The target is (R)-2-hydroxyglutarate dehydrogenase from Acidaminococcus fermentans: MKVLCYGVRDVELPIFEACNKEFGYDIKCVPDYLNTKETAEMAAGFDAVILRGNCFANKQNLDIYKKLGVKYILTRTAGTDHIDKEYAKELGFPMAFVPRYSPNAIAELAVTQAMMLLRHTAYTTSRTAKKNFKVDAFMFSKEVRNCTVGVVGLGRIGRVAAQIFHGMGATVIGEDVFEIKGIEDYCTQVSLDEVLEKSDIITIHAPYIKENGAVVTRDFLKKMKDGAILVNCARGQLVDTEAVIEAVESGKLGGYGCDVLDGEASVFGKDLEGQKLENPLFEKLVDLYPRVLITPHLGSYTDEAVKNMVEVSYQNLKDLAETGDCPNKIK

The starting binder is a nanobody, numbered sequentially rather than by an antibody scheme: QLQLVESGGGLVQPGGSLRLSCAASGFTFSSYAMAWVRQPHGKGLEYIATISYSGSRTFYSDSVKGRFTISRDNAKNTLYLQMNSLKPEDTAMYYCARTIRTDEGWYFDYKGQGTQVTVSS

The predicted pose of the binder on its target:
């Protein structure tokens, strides 16, 4: 079976090859995304494709795939909105996705940002990179074992973050709109108000529900401890960006870390060095470094996350080809 | 075995009030976030309100905010919706719904038979 894999970065190639040892596909990995007629035509002679979120399986590209004899459409993503699912079903394409691949990858990045803010390592290392080794009062830190860490959202990712902070010796409390069983050894489930009142560090792992709006509002921030750290590696829409900027500027937040921004497509993935950003809120966030840390949506850019995305995609293809079904079929 | 039974619907004049109840059985009610949704005749389901497992957090759609109040009594396994300042556009079948959590968000995995609310002069 011949498989064309889109949007593959050079560092991922060894993972694609290693995972294929168990499956024996004839794979071709390209850095290109499915976004033009020309990139759709690259699938000539292939039985299946593996897409990423920047691939557009729209009506035009699906028509090309049908004409070329492509049989299976896989995406190594949890989101599927880049695929015209109704039209793909009309054309008879079986489709599958990867609903989850590494809660640890995202949790670890959140812990990393929290610890960098707590221990002032971005500030300190940026100075030593310029040969300034002077120690100042801003570098004085609280040890995490003397902190209370609040986890907002106790799904798979939030529970991993709670476990990591617990293993570091922190007191861990958490909040969810559901009662979460089986966490008692590493996390005490409390109300949101108690998380806000007691936490030195808050990390956000809640889903974004459009009808519910942002979780981190001006009221949320007002109830936090003075000088507390906030981290959001979940969804950008969970945070009122203007409110967070105000809170950092006033000193209400001691630090803010994020891997996501509401409207991040305007900046993430681009080299904008030396340019003024069009979004004035993002310009302000960048200017607040090192009290604000921004990573450009790197939560799943890890060896284990990519391995799981690829393995599940290869297994999805095997299941579809052998039985016409798979647990991860897009219906 | 899992059951959600709504009651308290009826006919009411504009500006009036109704209180809906939902009796839950067959699952641990106090562990779940619960919701009210409605379906106007000939239309799809519309989200109204959600309440956390303990009752400590509530969420409302813009169309009902300030007029409706969701509440729960975990000792009685009962969900409530207090509807005030009712308008003709609130006319719908009202459903109690159990929510479930996924990594992608929340969705409703079970709803009851519903109770009809009609707001008409």

The site consists mostly of loops, where the target's hydrophobic Val177 and Phe178 sit among acidic residues. Binder Tyr53 and Trp106 cover this pair, while binder Arg57 and Arg101 form salt bridges with target Glu175 and Asp176, respectively. All structures here are predicted, and every outcome is computed from them rather than measured.

What happens when binder Ser31 becomes aromatic, in S31F? Predicted affinity is far lower. Serine hydrogen-bonds to target Glu179, including backbone to backbone, whereas the mutant cannot be placed reliably on the target. A bulky ring probably prevents that close approach.

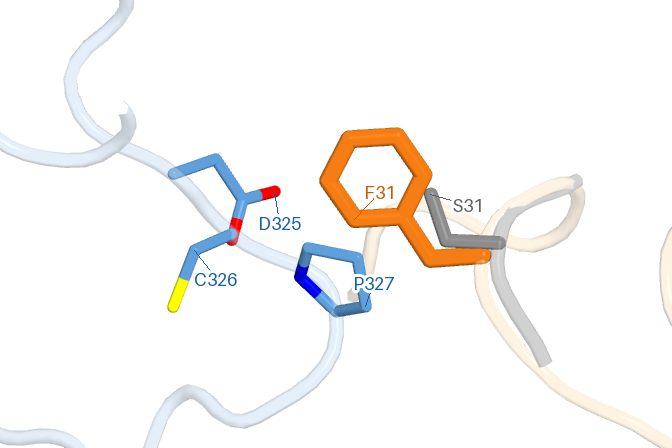
S31F near target Asp325, Cys326 and Pro327, with the old binder laid onto the new pose, the old side chain gray, the new one orange and target residues blue. Only one of the repeated predictions is pictured each time, with dashes for its possible hydrogen bonds; the text goes by what most predictions agree on, which may be fewer bonds.

How do T99M, D103P and Y107T fare together? The modelled interface improves, and this mutant becomes the working design. Methionine, like threonine, rests against target Phe178. Position 103 trades a salt bridge with target Arg156 for contact with target Pro99, while position 107 makes no lasting contact either way. The credit cannot be divided from this comparison alone.

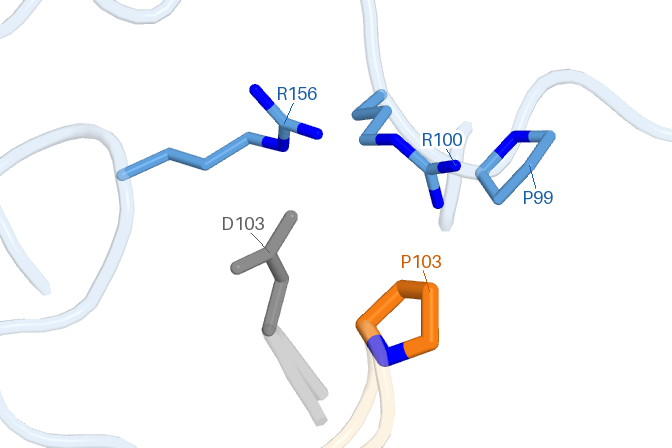
D103P with target Pro99, Arg100 and Arg156.

Does a smaller aromatic side chain, W106Y, make a difference? Predicted affinity is about the same, so tryptophan stays. Both residues touch target Val177, Phe178, Pro207 and Ile209, suggesting that one ring is enough to cover this hydrophobic patch.

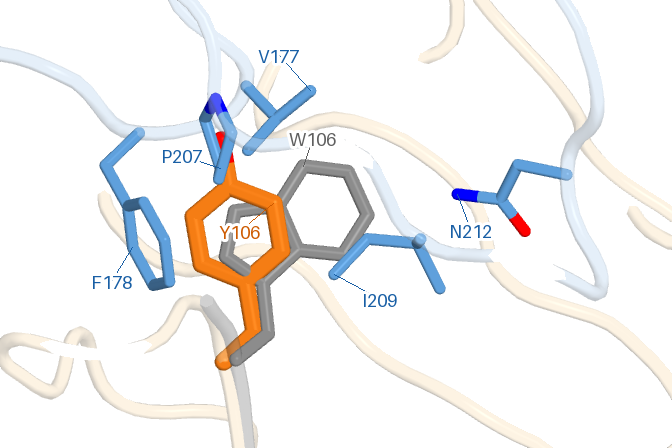
W106Y with target Val177, Phe178, Pro207, Ile209 and Asn212.

What about P103W? This substitution is predicted to destabilize the complex, and is dropped. Proline touches only target Pro99; tryptophan also hydrogen-bonds to that residue's backbone and reaches target Arg100 and Arg156. Binder Arg57 loses contact with target Leu192, but the contacts do not clearly explain the decline.

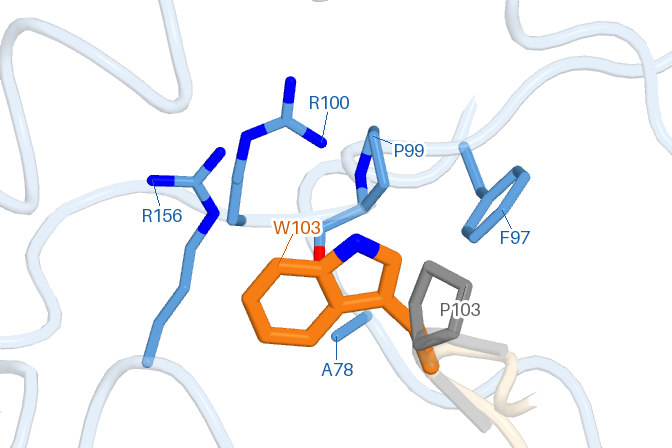
P103W with target Ala78, Phe97, Pro99, Arg100 and Arg156.

Where does combining F59W with P103D lead? Predicted affinity is slightly higher, and both enter the working design. Tryptophan meets the same target residues as phenylalanine, Val177 and Asn212. Aspartate keeps the contact with target Pro99 and adds a salt bridge to target Arg100. Either the broader ring or the charge pairing could contribute.

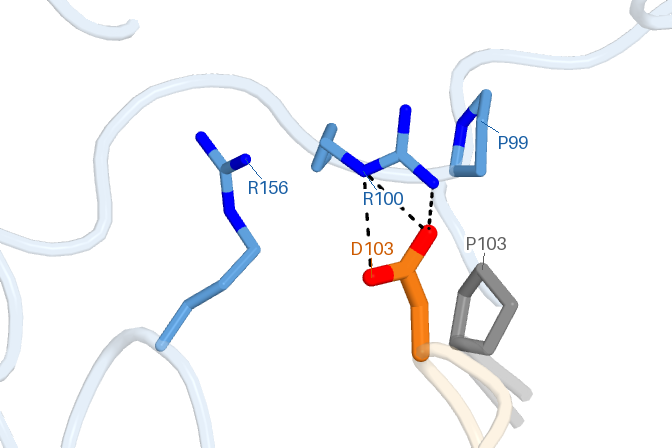
P103D with target Pro99, Arg100 and Arg156.

What if M99T restores the original threonine? The modelled interface deteriorates, so methionine remains. Methionine lies against target Phe178, which the shorter threonine only grazes, and binder Arg101 loses contact with that ring too. A longer, nonpolar side chain seems to fill this space better.

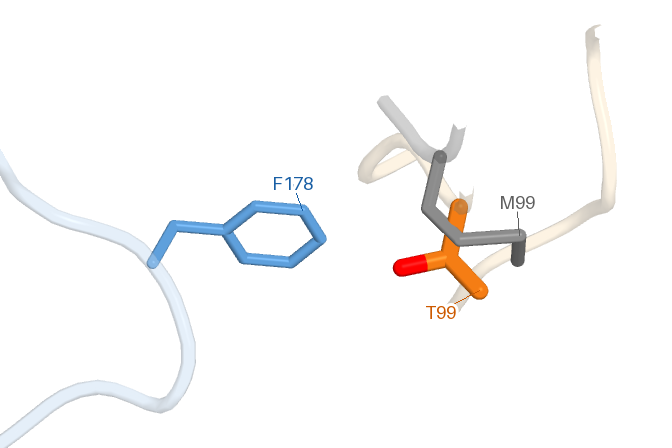
M99T beside target Phe178.

How does W106Y behave now that the binder carries Trp59 and Asp103? The modelled interface is essentially as good as before, and the substitution is not kept. Tyrosine retains tryptophan's contacts with target Val177, Phe178 and Ile209 and adds Pro207, without evident benefit.

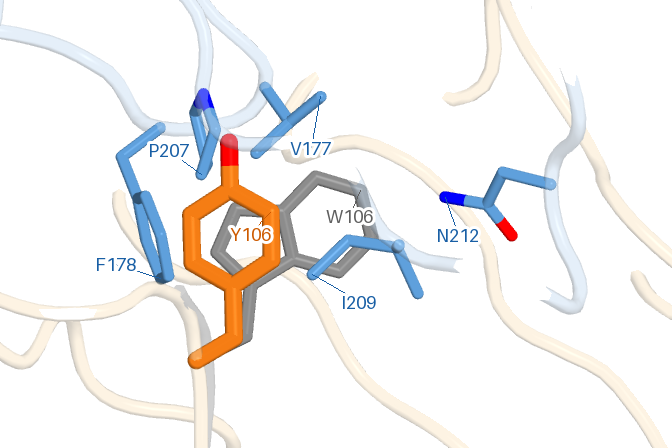
W106Y among target Val177, Phe178, Pro207, Ile209 and Asn212.

What comes of enlarging two serines, with S30H and S52Y? Predicted affinity is lower, and both serines stay. Histidine hydrogen-bonds to target Glu179, which serine hardly reaches. Tyrosine extends from target Val177 to Asp176 and Glu175, hydrogen-bonding to the latter. However, binder Arg57 loses its salt bridge to Glu175, and binder Tyr53 and Trp59 stop packing against Val177. The new contacts may displace more useful ones, though neither substitution is tested alone.

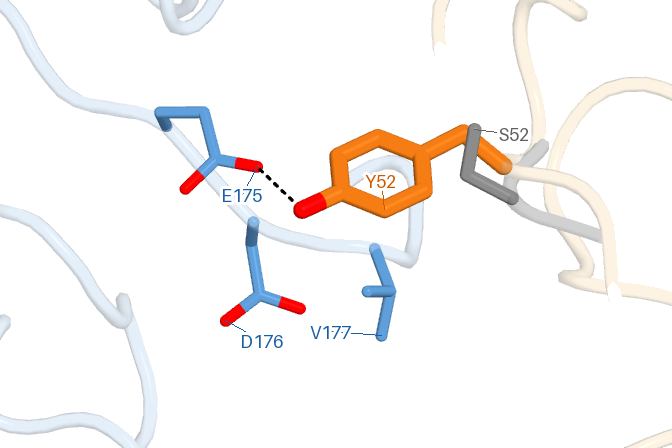
S52Y with target Glu175, Asp176 and Val177.

And if T50A accompanies M99T? The pair is predicted to destabilize the complex and is set aside. Position 50 has no persistent target contact in either form. Threonine does reach target Phe178 this time, but binder Tyr53 and Trp106 lose their packing against target Val177. Since M99T alone is also unfavorable, it is the likelier cause.

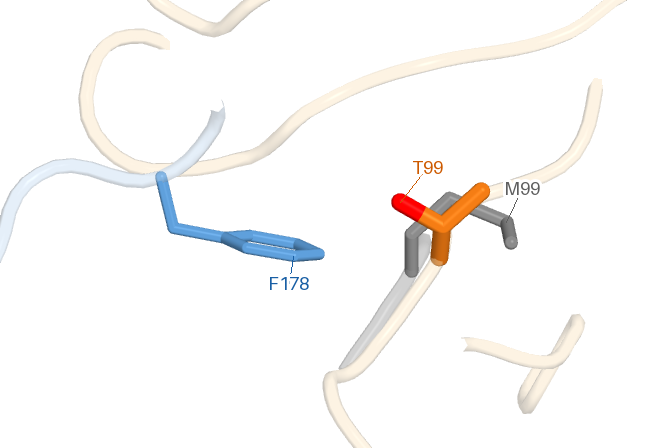
M99T shown with target Phe178.

What follows from pairing T28D with W106Y? The modelled interface improves slightly, making this mutant the working design. Where threonine has no regular partner, aspartate forms a salt bridge with target Lys181, although it also approaches the like-charged Glu179. Tyrosine again covers the hydrophobic patch. Because W106Y alone is neutral on the same background, the new charge pair plausibly supplies the gain.

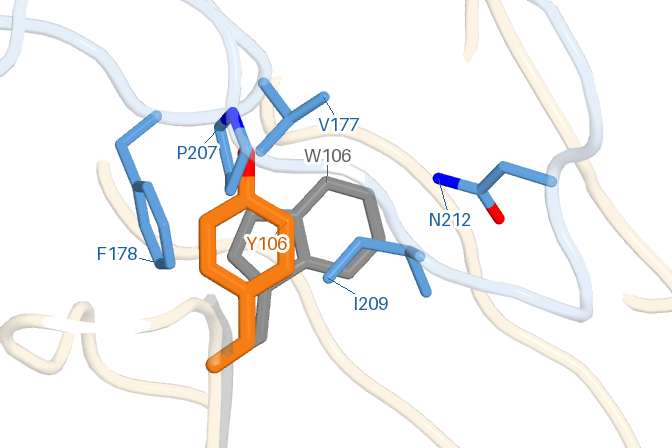
W106Y alongside target Val177, Phe178, Pro207, Ile209 and Asn212.

What does D103P do by itself? Predicted affinity hardly moves, and aspartate is retained. Proline keeps the contact with target Pro99 but gives up salt bridges to target Arg100 and Arg156. Perhaps those bridges barely repay the cost of drawing charged groups away from water.

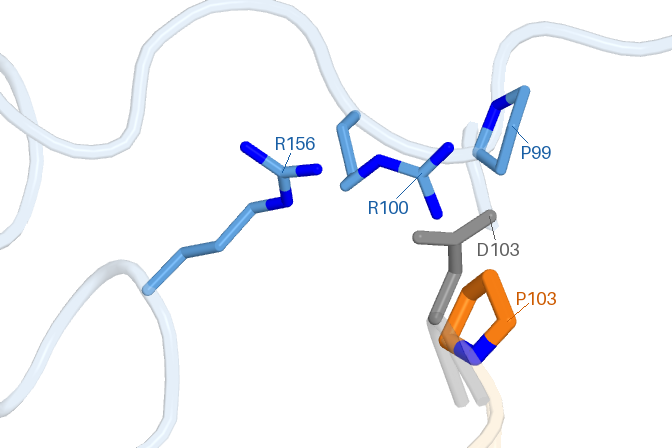
D103P beside target Pro99, Arg100 and Arg156.

How does the binder respond to Y47W, S61A and D103P together? The predicted stability of the complex is about the same, so none is adopted. Either aromatic residue at 47 leans on target Glu211, and position 61 makes no sustained contact. Proline again forfeits the salt bridges, while binder Glu104 gains hydrogen bonds to target Thr80, with no net advantage.

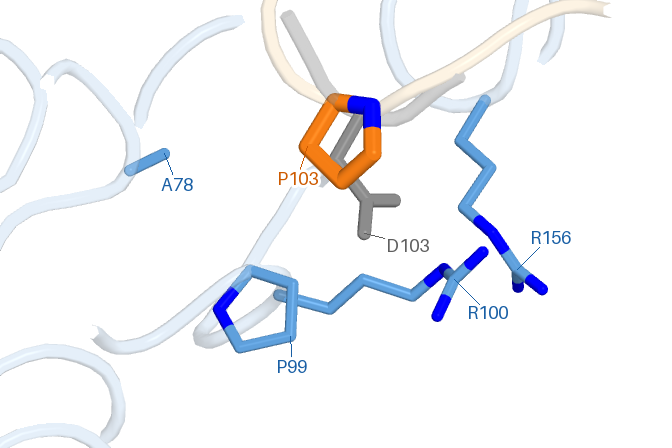
D103P with target Ala78, Pro99, Arg100 and Arg156.

What of M99V, D103P and F108Y? The modelled interface holds roughly level, leaving the working design in place. Valine preserves methionine's contact with target Phe178, proline touches target Phe97 and Pro99 without reaching the arginines, and neither residue at 108 engages the target consistently. Valine resembles threonine in shape, so nonpolar character may matter more than length at 99, although the accompanying substitutions cloud that inference.

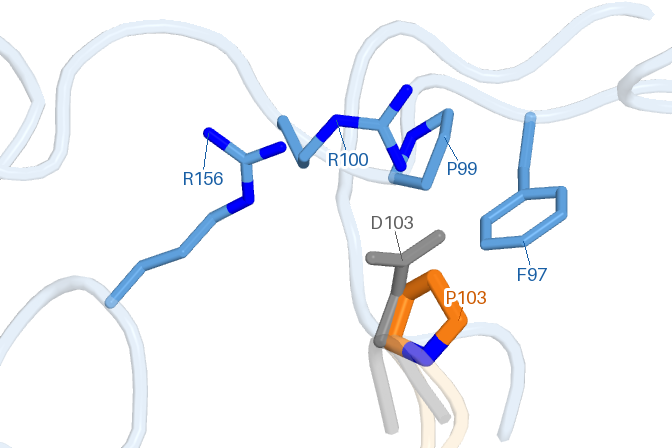
D103P with target Phe97, Pro99, Arg100 and Arg156.

What happens when Y53M exchanges a ring for a flexible chain? Predicted affinity is far lower, and tyrosine stays. Tyr53 lies along target Val177, Phe178 and Glu179, its backbone hydrogen-bonded to that of Val177. The mutant adopts a different pose, in which methionine has no stable target contact. The ring probably helps hold the two backbones in register.

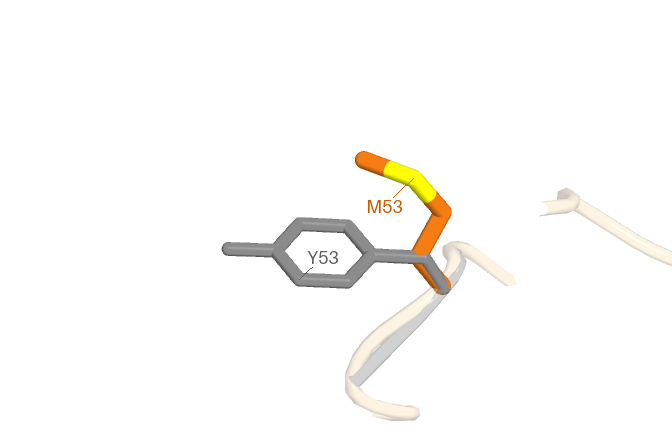
Y53M with the old binder laid onto the new pose and no target residue close enough to draw.

The best design overall carries T28D, F59W, T99M, W106Y and Y107T, with a confidently modelled interface and far higher predicted affinity than the start: QLQLVESGGGLVQPGGSLRLSCAASGFDFSSYAMAWVRQPHGKGLEYIATISYSGSRTWYSDSVKGRFTISRDNAKNTLYLQMNSLKPEDTAMYYCARMIRTDEGYTFDYKGQGTQVTVSS

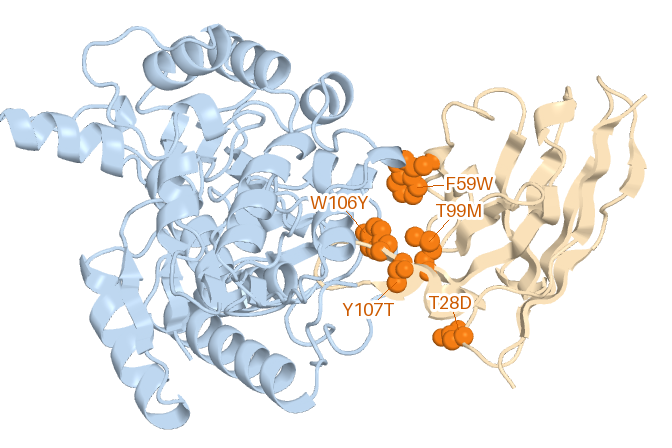
The whole final complex, with the target pale blue, the binder pale orange and side chains that differ from the start as orange spheres.

So what does this target want from a binder? The predictions favor a hydrophobic cover over target Val177 and Phe178: tyrosine at binder position 53, tyrosine or tryptophan at 106, an aromatic residue at 59, and methionine, or possibly valine, at 99. They also favor a small serine at 31, which, like Tyr53, pairs with the backbone of the target loop.

Around that center, the favored design matches charges, with binder Arg57, Arg101 and Asp28 facing target Glu175, Asp176 and Lys181, although the arginines are never varied. Binder position 103 accepts aspartate or proline about equally. The predictions argue against phenylalanine at 31, methionine at 53, threonine at 99, tryptophan at 103, and enlarging 30 and 52 together, even where the larger side chains add contacts.